The target was the bacterial RlpA-like protein double-psi beta-barrel domain-containing protein.

Target sequence: MKKLFLSILMIALTAAPGQAQSATYYSSRYQGRKTASGVRFSNSQPMAAHPSLPFGSKVKVTNRKNGKSVIVRVVDRCRCSIDLSQAAFRQIGSLKSGRIPVRIQVLN

Starting nanobody, numbered sequentially along the chain: QLQLVESGGGLVQAGGSMRLSCAASGTISDLYMGWHRQAPGKQRELVAKIQQTSTDYDDSVKGRFTISRDNTKNTVYLQMNSLKVEDTAVYYCAAKPGIKDPPSYWGQGTQVTVSS

Co-folded model of the target and the binder:
Amino acid sequence: MKKLFLSILMIALTAAPGQAQSATYYSSRYQGRKTASGVRFSNSQPMAAHPSLPFGSKVKVTNRKNGKSVIVRVVDRCRCSIDLSQAAFRQIGSLKSGRIPVRIQVLN
Amino acid sequence: QLQLVESGGGLVQAGGSMRLSCAASGTISDLYMGWHRQAPGKQRELVAKIQQTSTDYDDSVKGRFTISRDNTKNTVYLQMNSLKVEDTAVYYCAAKPGIKDPPSYWGQGTQVTVSS
């Protein structure tokens, strides 16, 4: 007996996992600069850049290698998956890593 | 893709004035907009930038050049006064989305030639 109906349902069920997402961080040179939202950037605050989420959005960023997470607010734009303040990046990884694989979950 | 088209360049005598325009194919209100120039044999350099209401200028043009924009027309301007021979360059309009991005969109450039 063929399972024709199960095959069709499986195709409709896939939300493909998106492109691999990664996080980097801002250098110290951006401290105090006005971001795209008009908010002044601080590497000591839980701030992030995201390509399209509304400014003010809260997102949970999880390092996929160690399971650590941080919650950040979107204040800036980027051509990236996500860029974090150094304080936020340090909560989930070492700055020496430069770029880490992440999962991004919108909270607000 | 956002497209940028510069106009208004040409030949001008030293001490003269010129206004460049940069027409954008889409909304520019949230973008960092800037003018860059490249003189013969030199690297392209930032001349002026505007983000929302904040402006900033290279020291070599302060007091002589003014960047402005009209968001309803999606247009950026560079007013150049008291032009000097060293201002001779190709002038490029550029845009970027965030503070750490390099400029992501460029125009083709417009030649400005200042003769003595």

All structures and binding changes described here were computational predictions, not experimental observations.

## Variant 1: D101K

D101K was predicted to impair binding severely. In the starting design, the first incumbent, Asp101 of CDR3 lay against target Cys78 and hydrogen-bonded to the backbone of target Arg79. Lysine gave no reliable pose, perhaps because it brought a positive charge close to that arginine.

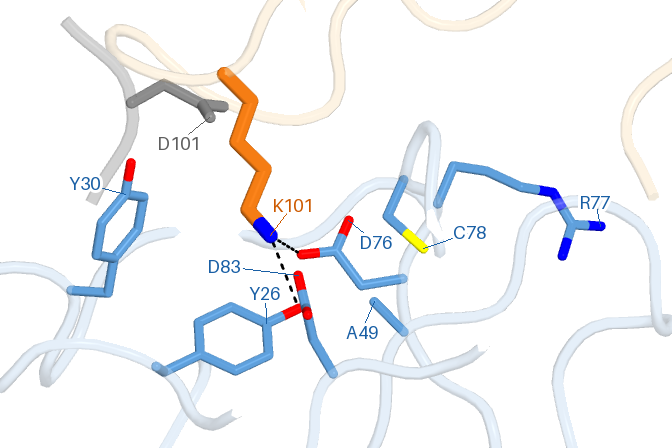
D101K near target Arg77, Cys78 and Asp83, with the old side chain gray, the new one orange and target residues blue. Only one of the repeated predictions is pictured each time, with dashes for its possible hydrogen bonds; the text follows the consensus of the predictions, so the two can differ.

## Variant 2: G98P

G98P greatly underperformed the incumbent in silico. Gly98 in CDR3 only grazed target Asp76 and Arg77, yet the proline variant could not be placed with confidence. The loop may have needed glycine's small size or backbone freedom.

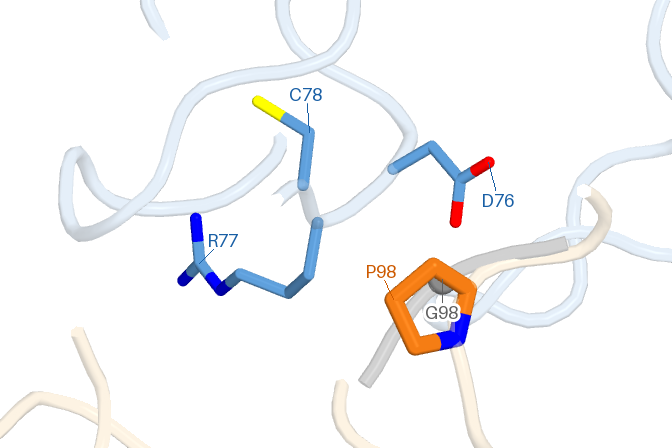
G98P beside target Asp76, Arg77 and Cys78.

## Variant 3: I99M

With I99M, predicted binding was essentially unchanged, and the incumbent stayed. Methionine preserved this CDR3 position's packing against target Tyr26, Tyr30 and Thr35 and its backbone hydrogen bond to target Asp76. It also reached target Arg33 and Phe41, while binder Tyr32 gained a bond to the target's Thr35 backbone. The extra contacts brought no clear benefit.

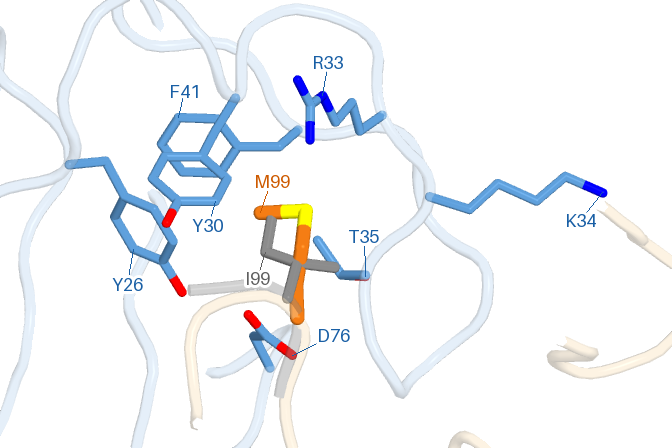
I99M among target Tyr26, Tyr30, Arg33, Thr35 and Phe41.

## Variant 4: G98A/S104T

G98A/S104T was expected to reduce affinity sharply. Each mutation added a methyl group in CDR3, one at Gly98 and one at Ser104, which had touched and hydrogen-bonded to target Arg79. No dependable pose emerged, and the two effects could not be separated.

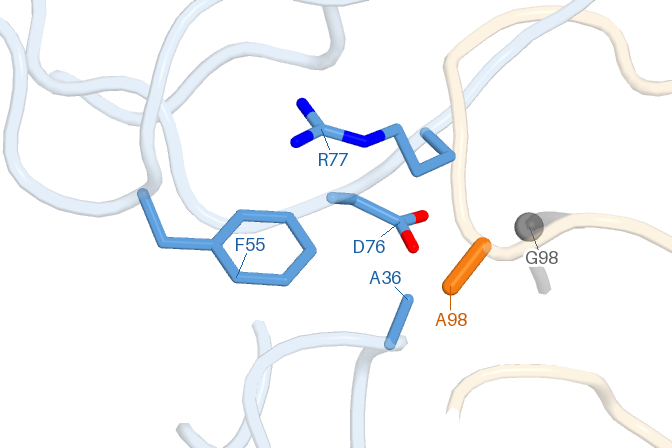
G98A overlaid on the incumbent's pose, near target Asp76 and Arg77.

## Variant 5: D101N/S104I

D101N/S104I performed about as well as the incumbent in silico and was not kept. Binder Asn101 still rested on target Cys78 but lost the bond to the Arg79 backbone, and binder Ile104 merely brushed that arginine. Neither of the original hydrogen bonds therefore appeared essential.

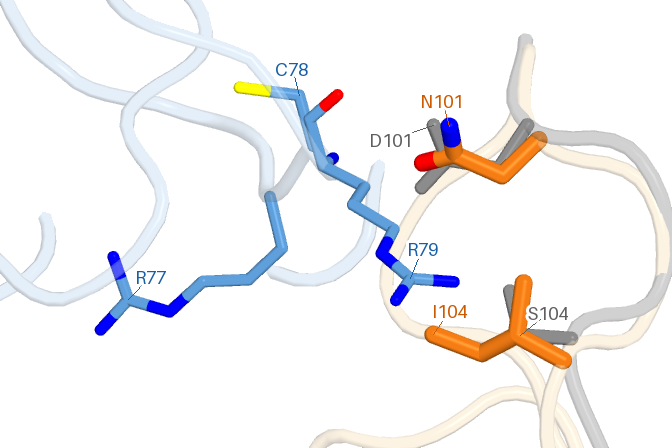
D101N/S104I beside target Arg77, Cys78 and Arg79.

## Variant 6: S54F

Predicted binding was reduced by S54F. Ser54 in CDR2 had hydrogen-bonded to target Lys34. Phenylalanine replaced the hydroxyl with a bulky ring and left the pose uncertain, so either the lost bond or crowding could have been responsible.

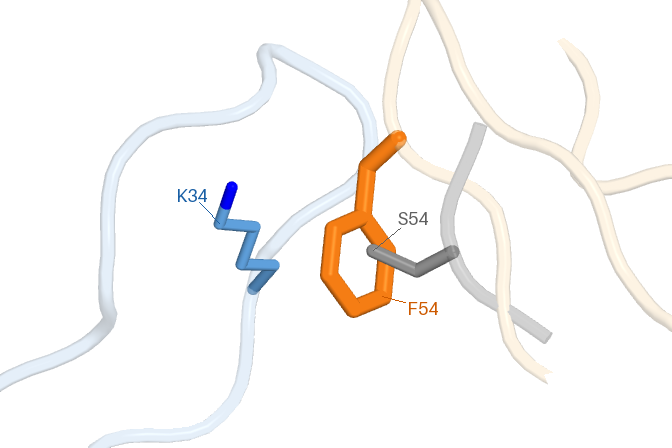
S54F next to target Lys34.

## Variant 7: D101L

D101L underperformed the incumbent by a wide margin in silico. Leucine had no polar group to replace aspartate's bond to the target's Arg79 backbone, and no trustworthy complex was obtained. Since asparagine had been tolerated without that bond, the site seemed to prefer a short polar side chain.

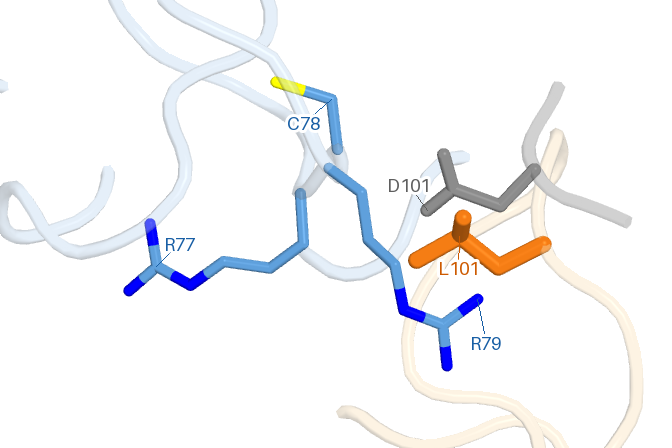
D101L near target Arg77, Cys78 and Arg79.

## Variant 8: Q51V

Q51V was predicted to improve binding greatly, and the variant became the incumbent. Gln51 in CDR2 had leaned on target Lys34 and hydrogen-bonded to the Thr35 backbone, whereas valine sat against target Ala36. Binder Gln52 gained contact with target Gly38, and binder Ile99 exchanged target Thr35 for Arg33 and Asp76. A compact nonpolar group plausibly suited the alanine's methyl and cost less to bury than a flexible amide.

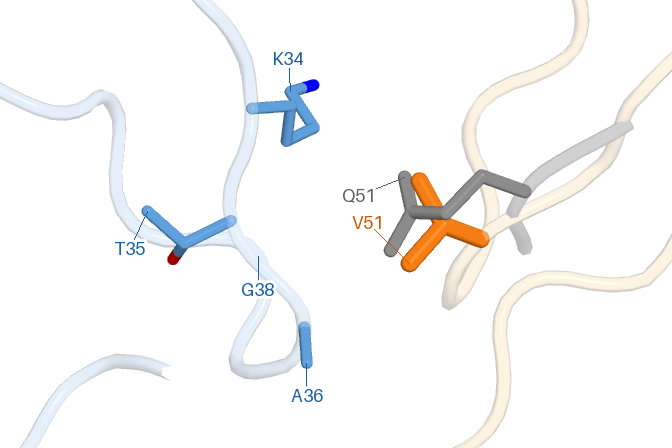
Q51V beside target Lys34, Thr35, Ala36 and Gly38.

## Variant 9: Y32R/I99V

Adding Y32R/I99V to the new incumbent strongly reduced predicted binding. Tyr32 in CDR1 had covered target Thr35 and Ala36 and hydrogen-bonded to the backbone at Lys34 and Ala36; arginine retained only the Ala36 packing. Binder Val99 kept its backbone bond but no longer packed against target Tyr26 or Asp76. A salt bridge from binder Asp30 to target Arg77 and a bond from binder Ser54 to target Lys34 were gained but evidently did not compensate. Either mutation could have driven the loss.

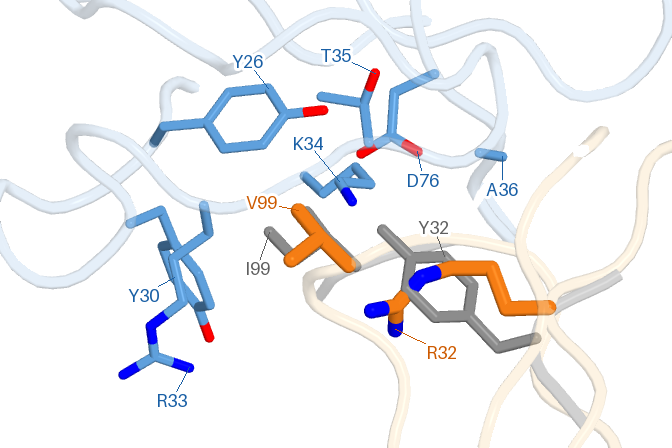
Y32R/I99V among target Tyr26, Tyr30, Lys34, Ala36 and Asp76.

## Variant 10: D101W

D101W was expected to reduce affinity. Tryptophan stayed against target Cys78 but lost the bond to the Arg79 backbone, and binder Ile99 shifted from target Arg33 and Asp76 to Thr35. The polar contacts gained in variant 9 appeared here too. The result fitted a preference for short polar residues, though bulk alone could not explain it: the smaller leucine had cost more, albeit in an earlier incumbent.

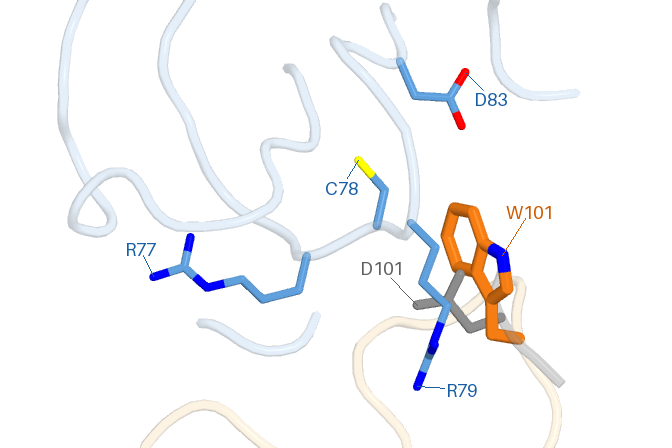
D101W near target Arg77, Cys78, Arg79 and Asp83.

## Variant 11: G98K/S104T

G98K/S104T was predicted to impair binding heavily. It put a long cationic side chain where glycine had skimmed target Asp76 and Arg77, and altered the serine bonded to target Arg79. The pose was unresolved, and neither mutation could be blamed alone.

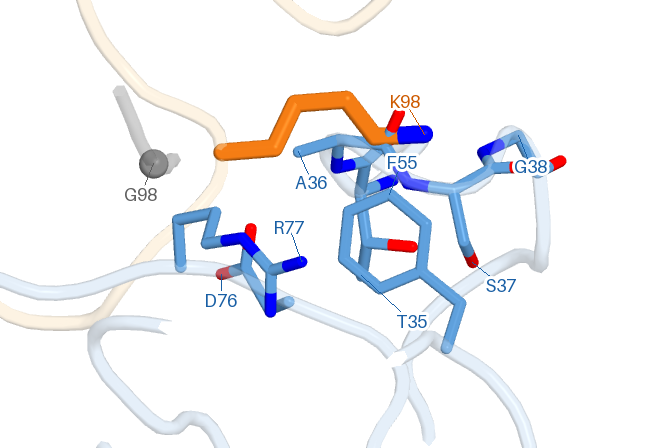
G98K overlaid on the incumbent's pose, near target Ala36, Asp76 and Arg77.

## Variant 12: G98Q

With G98Q alone, predicted binding was greatly reduced. Glycine's light contact with target Asp76 and Arg77 gave way to an unreliable pose. Glutamine is neutral and lacks proline's ring, which suggested that simply having a side chain here was the problem.

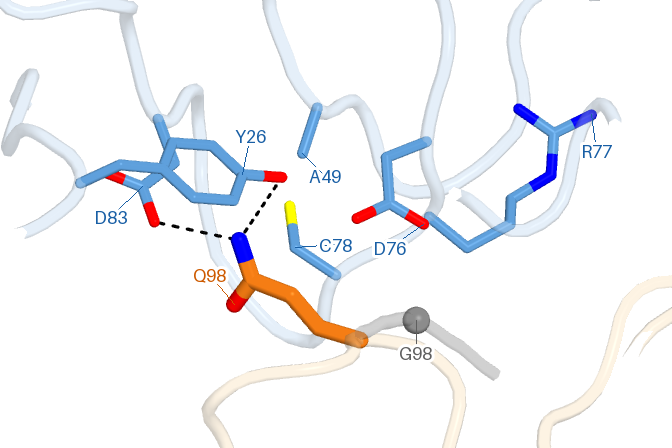
G98Q among target Tyr26, Asp76, Arg77 and Cys78.

## Variant 13: Q52H/G98I

In silico, Q52H/G98I severely underperformed the incumbent. Gln52 in CDR2 had hydrogen-bonded to the target's Ala36 backbone and lain along Ser37 and Gly38. The variant had no convincing placement. Losing binder Gly98 might have been enough, so histidine's effect remained unknown.

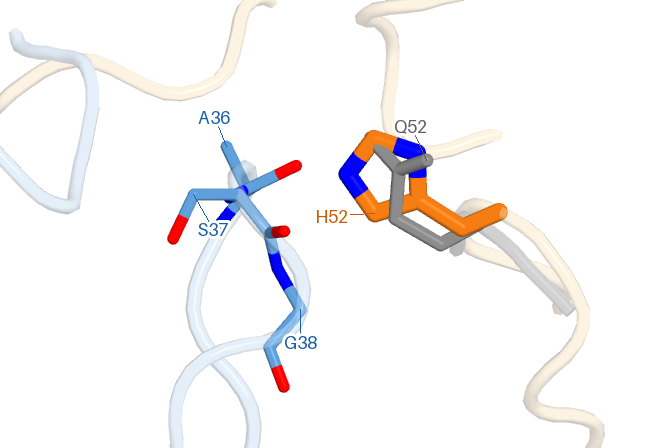
Q52H overlaid on the incumbent's pose, beside target Ala36, Ser37 and Gly38.

## Variant 14: I99L

I99L was expected to enhance affinity and was carried forward with Q51V. Leucine kept the packing against target Tyr30 and Arg33 and the backbone bond to Asp76, while trading packing at Tyr26 and Asp76 for Thr35. Binder Ser54 also regained its bond to target Lys34. As methionine had made more contacts without benefit, shape probably mattered more than reach.

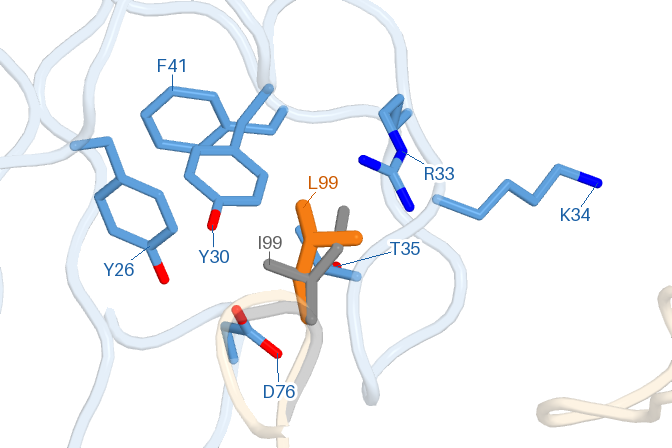
I99L among target Tyr26, Tyr30, Arg33, Thr35 and Asp76.

## Variant 15: S54G/L99P

S54G/L99P reduced predicted binding drastically. Binder Gly54 lost the bond to target Lys34 and scarcely reached it. Binder Pro99, lacking a backbone NH, lost the bond to target Asp76 and packed only against Tyr30. Binder Tyr32 also gave up its bonds to the target backbone and engaged target Asp76 instead. The disruption thus seemed to spread, although each mutation's share was unclear.

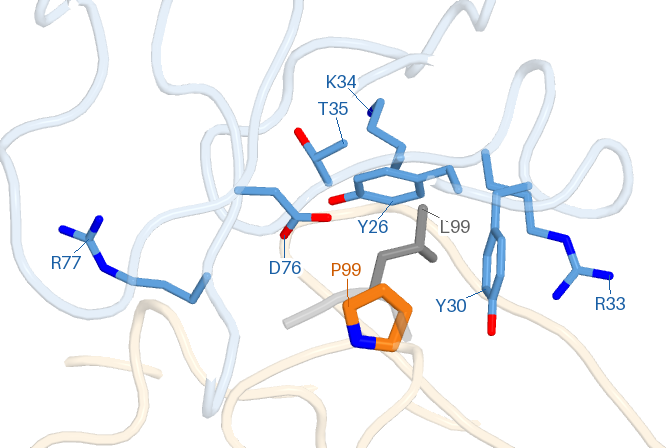
L99P near target Tyr30, Arg33, Thr35 and Asp76.

## Variant 16: D30E/P97G

D30E/P97G outperformed the incumbent in silico, and both mutations were kept. Glu30 in CDR1, like the aspartate before it, rested on target Phe55 and formed a salt bridge with Arg77. Position 97 in CDR3 hardly met the target before or after, while binder Asp101 gained packing against target Arg79. A longer acid or a more flexible loop may have helped, but the contacts did not settle this.

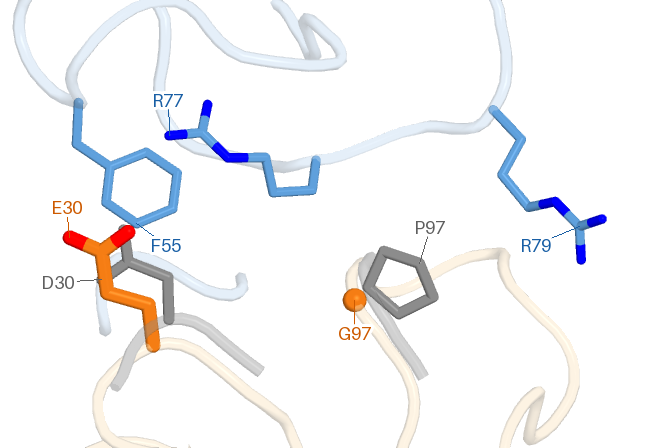
D30E/P97G near target Phe55, Arg77 and Arg79.

## Final design and target preferences

The best design carried D30E/Q51V/P97G/I99L. It far outperformed the start in silico and had a confidently predicted interface.

Final sequence: QLQLVESGGGLVQAGGSMRLSCAASGTISELYMGWHRQAPGKQRELVAKIVQTSTDYDDSVKGRFTISRDNTKNTVYLQMNSLKVEDTAVYYCAAKGGLKDPPSYWGQGTQVTVSS

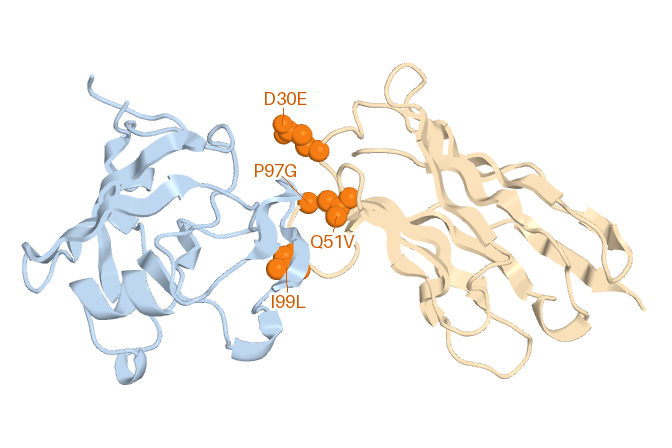
The final complex, with the target pale blue, the binder pale orange and side chains differing from the start as orange spheres.

Along the target's Lys34 to Gly38 stretch, the predictions favored a compact hydrophobic residue at binder position 51, where valine gave the largest gain. Around it, binder Tyr32 and Gln52 hydrogen-bonded to the target backbone, and the small polar Ser54 bonded to target Lys34.

In CDR3, they favored glycine at 98, a short polar residue at 101, and leucine at 99, packed against target Tyr30 and Arg33 with its backbone free to bond to Asp76. Charge pairs completed the modelled interface: binder Glu30 with target Arg77, and the unvaried binder Lys100 with target Asp83. Glu30 and Gly97 in the binder were supported only as a pair.

The predictions argued against replacing binder Gly98, against lysine or large hydrophobic residues at 101, and against phenylalanine at 54. Arginine at 32 and proline at 99 also looked unfavorable, though each was tested only alongside another mutation.